# Side-chain substitutions in a nanobody against Pcc1

The target is the transcription factor Pcc1 from Spizellomycetales: MSTLAHTVTINIPFPDTRLATIAQQVLSVDKELKAAECQKEMNVEGTSLVVTIRGVSVRVVRTAVSSFLDFAGLVVNTMEAFGEDEPR

The starting binder is a nanobody, numbered sequentially along its chain: QVQLQESGGGLVQAGGSLRLSCAASGSTSSILIRGWYRQAPGKEREFVAGIFFNGFTTYADSVKGRFTISRDNDTVYLQMNSLKPEDTAVYYCAAVLPVPGSRREVSLYWGQGTQVTVSS

Co-folded model of the target and the binder:
């Protein structure tokens, strides 16, 4: 396995842990096509979703981050548009 | 773009059960979430249950343990058990889809609604 030496960490805040957990579960289906070149981990920490993307090169990480942010934006916008009932 | 059609509403005694259906047609493979809202007279429309494209479900606290959302291809179901008079409302099917050509924009689509009436 090649070294996954390039790392980006993304912190996505949510109003509460329930919404962060829903986002984690929904976003986890976006699987890596080449796991040996790029890996993504997602953990709920407090009310935030912390996403760590590691890759073999800057180019690989940049592409993965861009794709992830587009998908995450869609998911967040979906949760907002659907008006998820949550403790307020 | 999708069209949503609800069915299965009706009159039921408290403690009874109903199953709502929402058939979708159009660009159904792009649906990000489907689910149900309800609106009682004089109240704002409120979320009831949703099912994401990956199968994860979410519920309003007031219906947890009594209602179950499920999906079979282009049809989403809401199984409503242990119904209470407070569940009386028009139930709307809803779906969210990506806006074509946009990276992150979404659109919300509604069905026409089906009446559920729970008598005491």
């Amino acid at each position: 396995m090649s070294t996954l030496a390039h790392t980006v960490t993304i912190n996505i805040p949510f109003p509460d842990t329930r919404l962060a957990t829903i986002a984690q579960q929904v976003l986890s289906v976006d699987k890596e096509l080449k796991a040996a070149e790029c890996q993504k981990e997602m953990n709920v920490e407090g009310t935030s979703l912390v996403v760590t993307i590691r890759g073999v090169s800057v180019r690989v990480v940049r592409t993965a981050v861009s794709s992830f942010l587009d998908f995450a934006g869609l998911v967040v916008n979906t949760m907002e548009a659907f008006g998820e009932d949550e403790p307020r | 773009q999708v069209q949503l059609q609800e069915s299965g509403g009706g009159l039921v005694q408290a403690g009874g059960s109903l199953r709502l259906s929402c058939a979708a047609s159009g660009s159904t493979s792009s649906i990000l979430i489907r689910g149900w809202y309800r609106q009682a007279p004089g109240k704002e429309r409120e979320f009831v249950a949703g099912i994401f494209f990956n199968g994860f479900t979410t519920y309003a606290d007031s219906v947890k343990g009594r209602f179950t959302i499920s999906r079979d291809n282009d049809t989403v179901y809401l199984q409503m058990n242990s119904l209470k008079p407070e569940d009386t409302a028009v139930y709307y099917c809803a779906a969210v889809l990506p806006v074509p050509g946009s990276r992150r924009e979404v659109s919300l689509y509604w069905g026409q609604g089906t009446q559920v009436t729970v008598s005491s």

Nothing here is measured: all structures and binding effects are computational predictions.

## 1. F56H/E105I/L108M

The starting design is the first reference. Its CDR2 residue F56 rests against target Q25, while in CDR3, E105 grazes target L74 and N77, and L108 grazes target A81 and F82.

The mutant is computed to be strongly unfavorable. It has no reliable binding pose, so the loss cannot be traced to any one substitution.

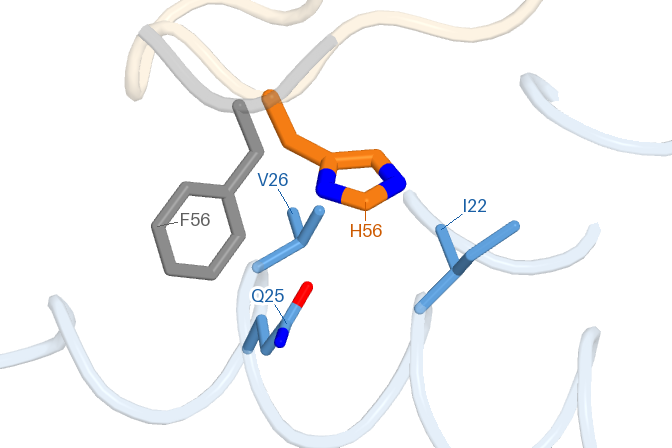
F56H near target I22, Q25 and V26, with the old side chain gray, the new one orange and target residues blue. Only one of the repeated predictions is pictured each time, with dashes for its possible hydrogen bonds; some don't hold up in repeat predictions, and the text doesn't count them.

## 2. F53G/F56W/R104K

Binder F53 covers target V26, V29 and F71, and F56 meets target Q25. Binder R104 forms a salt bridge with target D70, lies against G73 and hydrogen-bonds through its backbone to N77.

This combination is also computed to be highly unfavorable, and its placement is uncertain. Stripping the ring from a hydrophobic patch with F53G is a plausible cause, though the other substitutions may contribute.

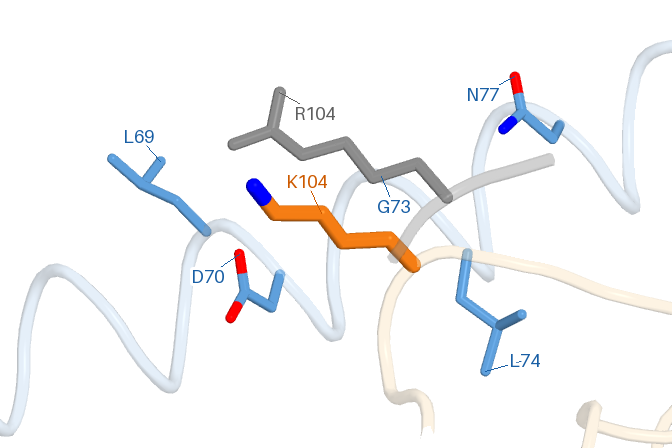
R104K beside target D70, G73 and N77.

## 3. G35D/F52L/F56P

Binder G35, in CDR1, lies at the edge of target F82. Binder F52 sits against target I22, V26 and M79, and F56 against Q25.

A large unfavorable effect is computed, again without a dependable pose. Aspartate could put charge beside a nonpolar ring, leucine offers less surface, and proline could distort CDR2, but these possibilities cannot be separated.

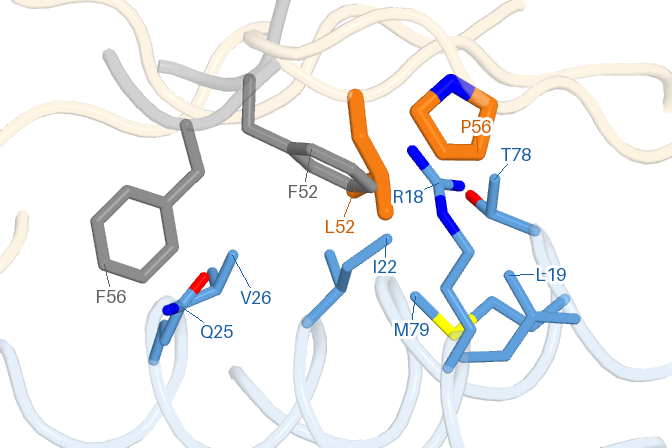
F52L and F56P near target I22, Q25, V26 and M79.

## 4. F56Y/P100R/L108R

Binder F56 contacts target Q25, P100 has no persistent partner, and L108 only skims target A81 and F82.

The mutant is computed to be favorable and becomes the reference. Y56 reaches target I22 as well as Q25, while R100 still has no steady contact. R108 lies against target A81 and hydrogen-bonds to its backbone, despite the nearby positive charge of target R88. Binder V96 also gains contact with target A81, and binder W110 with R88. The additions at 56 and 108 may explain the gain, although neither is tested alone.

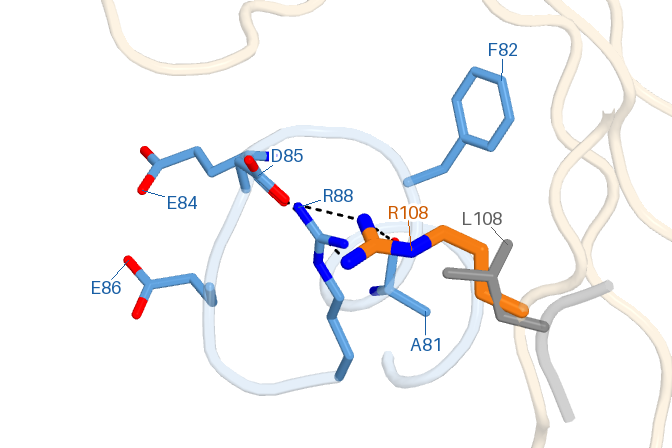
L108R near target A81, F82 and R88.

## 5. E105R

Binder E105 makes only glancing contact with target L74 and N77.

Reversing its charge is computed to be about neutral, and the reference stays. R105 is just as peripheral, which probably explains the tolerance. Binder R108 no longer rests on target A81 or approaches R88.

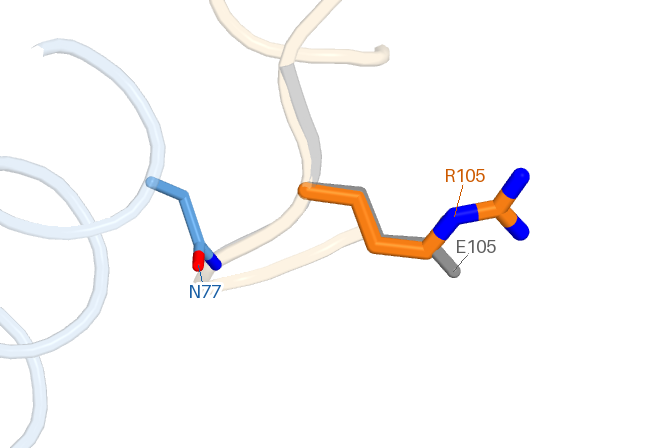
E105R near target N77.

## 6. R34V/N54F/R104N

Binder R34 brushes target F82. Binder N54 hydrogen-bonds to the backbone of target Q25 and touches V29, while R104 engages target D70, G73 and N77.

Together the substitutions are computed to be very unfavorable. V34 remains marginal, and N104 keeps G73 and N77 but loses the salt bridge. F54 trades the hydrogen bond for contact with target V26 alongside V29. Meanwhile binder F53 loses V26 and V29, and binder F52 loses target M79. The added ring may displace its neighbors, though its effect is not isolated.

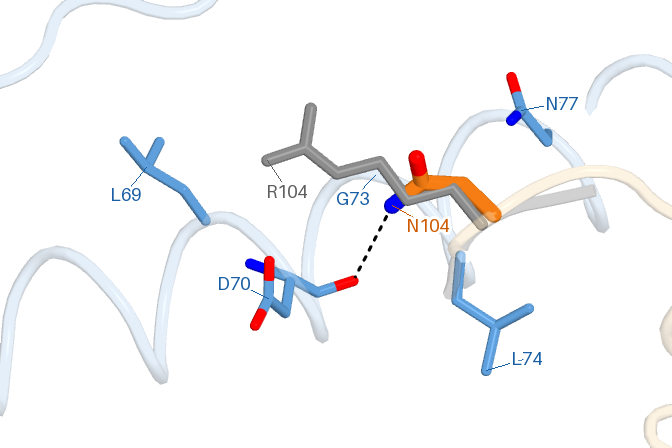
R104N beside target D70, G73 and N77.

## 7. Y59F

Binder Y59, in CDR2, has only a faint contact with target R18.

Removing its hydroxyl is computed to make little difference, so Y59 is kept. F59 is equally marginal, suggesting that the hydroxyl contributes little. Binder R108 and W110 both lose their proximity to target R88.

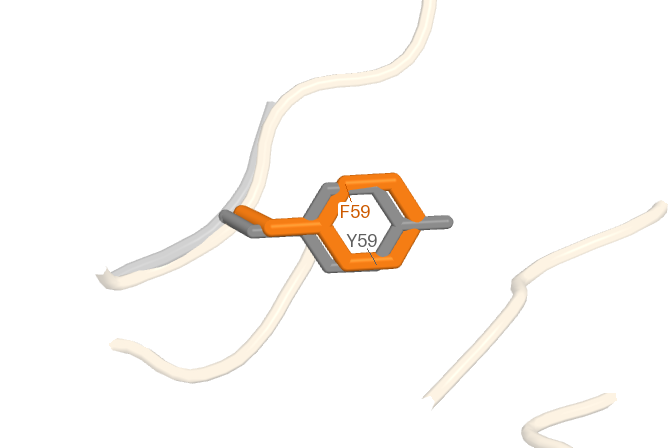
Y59F, with no target residue close enough to be drawn.

## 8. L32F

In the reference, CDR1 residue L32 nestles against L74 and T78 on a target helix.

Phenylalanine here is computed to be strongly unfavorable. F32 keeps T78 and reaches target F71 and V75, but leaves L74. CDR2 suffers too: F52 loses target M79, F53 loses target V26, and N54 loses its hydrogen bond to target Q25. The ring seems too bulky to fit without disturbing the neighboring loop.

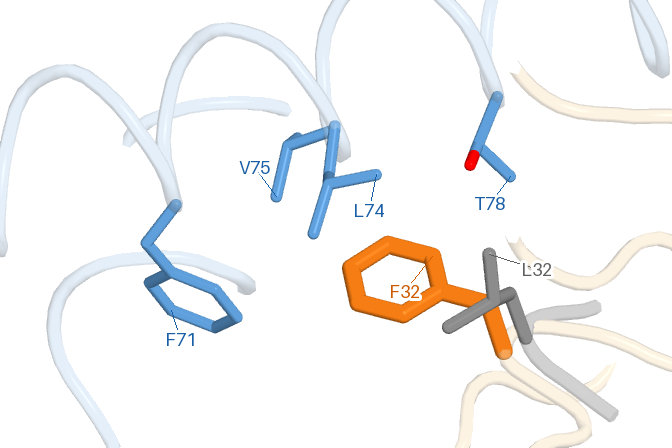
L32F among target F71, L74, V75 and T78.

## 9. L32T/V96W/R108K

Binder L32 touches target L74 and T78, and V96 fits against target T78, A81 and F82. Binder R108 hydrogen-bonds to the target backbone at A81.

The computed effect is highly unfavorable, and the binder shifts on the target. T32 has no stable partner, W96 exchanges target T78 for D85, and K108 forms a salt bridge with D85. Other new contacts appear, but binder Y37 and A94 lose target F82. Tryptophan may crowd that site while threonine weakens the hold on the helix, and the new salt bridge does not compensate.

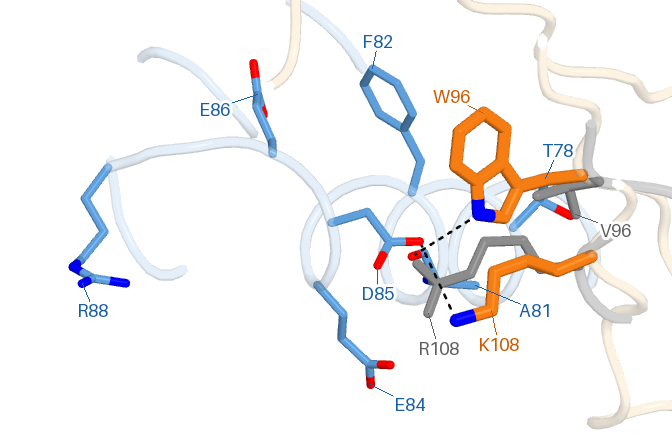
V96W and R108K near target T78, A81, F82 and D85.

## 10. G35K/Y56K/V96Y

Binder G35 borders target F82, Y56 lies on target I22 and Q25, and V96 contacts target T78, A81 and F82.

This mutant is computed to be very unfavorable and yields no trustworthy pose. Larger side chains at 35 and 96 could leave too little room for target F82, though losing the ring at 56 may also matter.

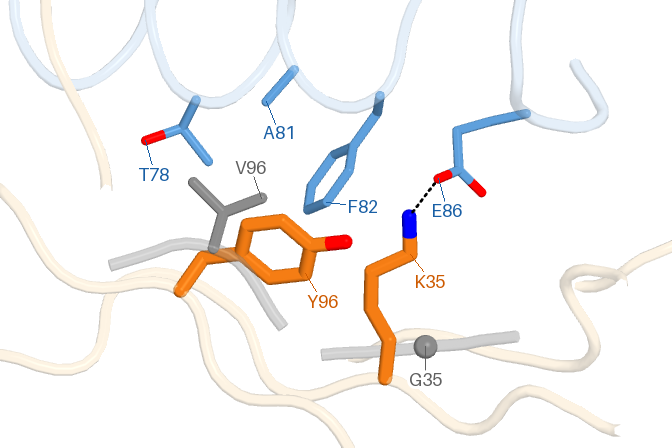
V96Y and G35K near target T78, A81 and F82.

## 11. L32R

Binder L32 presents a branched, nonpolar side chain to target L74 and T78.

For arginine, the computed change is large and unfavorable. R32 retains only T78. Binder P98 picks up target L74, while R108 and W110 lose their proximity to target R88. Taken with the phenylalanine and threonine mutants, this suggests that the site needs both the size and the hydrophobicity of leucine.

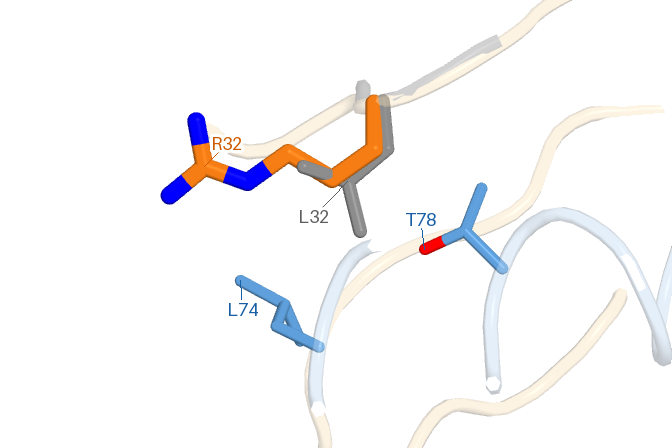
L32R beside target L74 and T78.

## 12. R104T

Binder R104 pairs with target D70, rests on G73 and makes a backbone hydrogen bond to N77.

Threonine is computed to be roughly neutral, leaving the reference in place. T104 touches D70 and G73 and preserves the backbone bond. The salt bridge appears dispensable, perhaps because binder R103 also pairs with target D70.

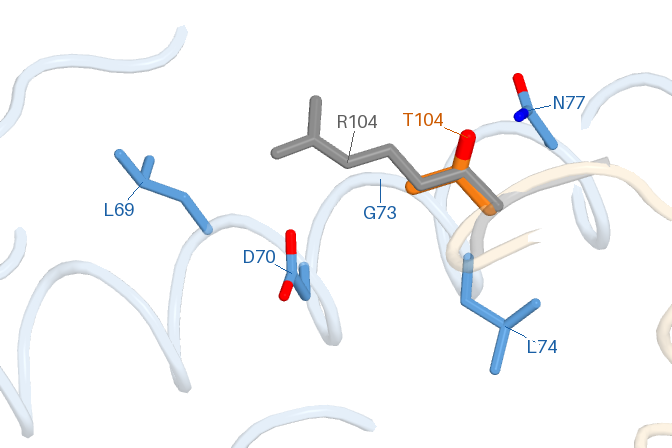
R104T beside target D70, G73 and N77.

## 13. Y56N

The ring of binder Y56 spans target I22 and Q25.

This substitution is computed to be unfavorable. N56 still touches Q25 and gains a hydrogen bond to it, but no longer reaches I22. Binder R108 also stops resting on target A81, and both it and W110 lose proximity to target R88. The new polar bond probably cannot replace the ring's coverage of I22.

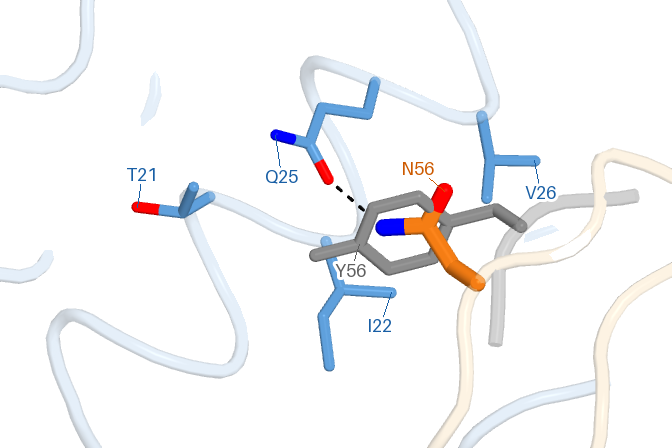
Y56N near target I22 and Q25.

## 14. R104Y

Binder R104 meets target D70 through its charge, G73 through close contact and N77 through its backbone.

Tyrosine is computed to leave binding essentially unchanged, so R104 stays. Y104 gives up the salt bridge but keeps G73 and N77, while binder R108 exchanges proximity to target R88 for a salt bridge with E86. As with threonine, the retained contacts seem to depend little on side-chain identity.

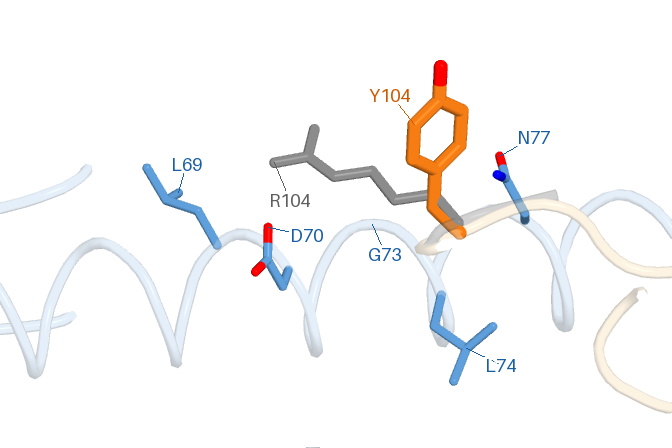
R104Y beside target D70, G73 and N77.

## 15. F52Y

Binder F52 occupies the hydrophobic patch of target I22, V26 and M79.

Adding a hydroxyl is computed to be favorable, and this mutant becomes the reference. Y52 keeps the same partners. Binder T58 gains target I22 and loses its hydrogen bond to target R18, while binder R108 no longer rests on target A81 or approaches R88. These small rearrangements do not clearly explain the gain.

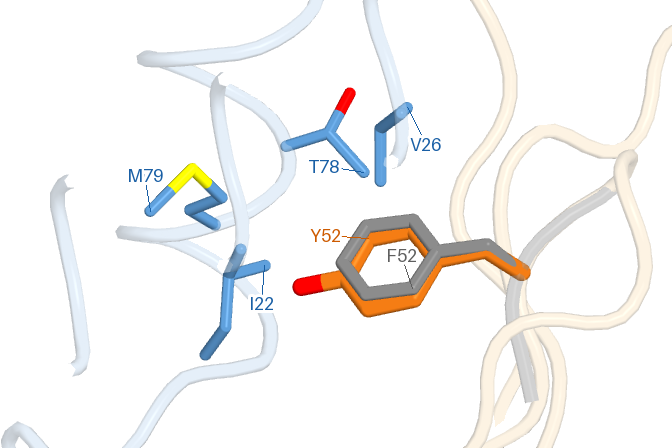
F52Y against target I22, V26 and M79.

## 16. I33E/Y52F/E105R

Binder I33, in CDR1, contacts target T78 and F82. Binder Y52 covers target I22, V26 and M79, and E105 grazes target L74 and N77.

The combination is computed to be favorable and becomes the reference. E33 keeps F82 and exchanges T78 for target E84, despite their like charges. The restored F52 adds E84 to its partners, and R105 stays peripheral. In the binder framework, Y37 gains a hydrogen bond to the backbone of target G83, F47 reaches target E84, and D61 reaches target R88.

Closer engagement of the target's C-terminal loop may account for the gain. E105R was neutral alone and Y52F undoes a favorable change, which hints at I33E, but no mutant isolates it.

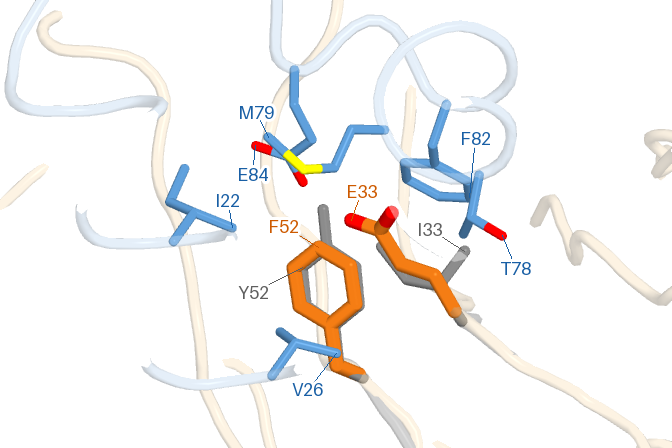
Y52F and I33E near target I22, M79, F82 and E84.

## What the predictions favor

The best design carries I33E/F56Y/P100R/E105R/L108R. It has a confidently modelled interface and is computed to be far more favorable than the start.

Its sequence is: QVQLQESGGGLVQAGGSLRLSCAASGSTSSILERGWYRQAPGKEREFVAGIFFNGYTTYADSVKGRFTISRDNDTVYLQMNSLKPEDTAVYYCAAVLPVRGSRRRVSRYWGQGTQVTVSS

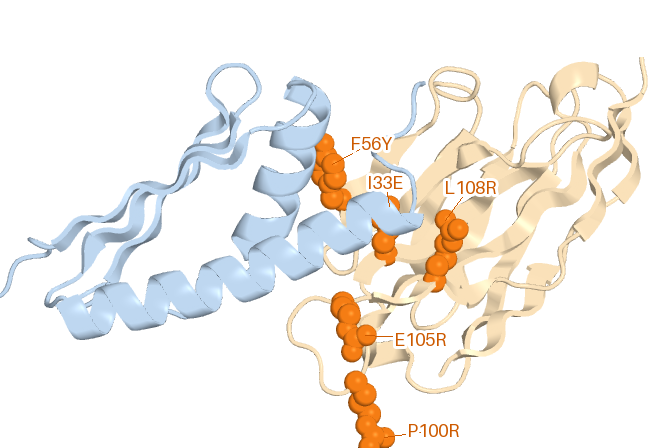
The whole final complex, with the target pale blue, the binder pale orange and side chains that differ from the start shown as orange spheres.

The predictions favor aromatic CDR2 side chains over the hydrophobic surface of target I22, V26, V29, F71 and M79: phenylalanine or tyrosine at binder 52, phenylalanine at 53 and tyrosine at 56. Binder N54 adds a hydrogen bond to the backbone of target Q25. Against target L74 and T78, leucine at binder 32 is preferred to every replacement tried.

Target F82 is held by binder Y37, F47, A94 and V96, with E33 alongside. Small side chains at binder 35 and 96 appear safest, although that evidence comes from combined substitutions. Binder Y37 and R108 supply hydrogen bonds to the target backbone from A81 to G83. Near target D70 and N77, binder R103 provides a salt bridge whose importance is untested, while 104 and 105 tolerate quite different side chains.

The predictions argue against a ring or a positive charge at binder 32, removing the CDR2 rings, crowding target F82, and giving up well-fitted nonpolar contacts for an extra hydrogen bond or salt bridge.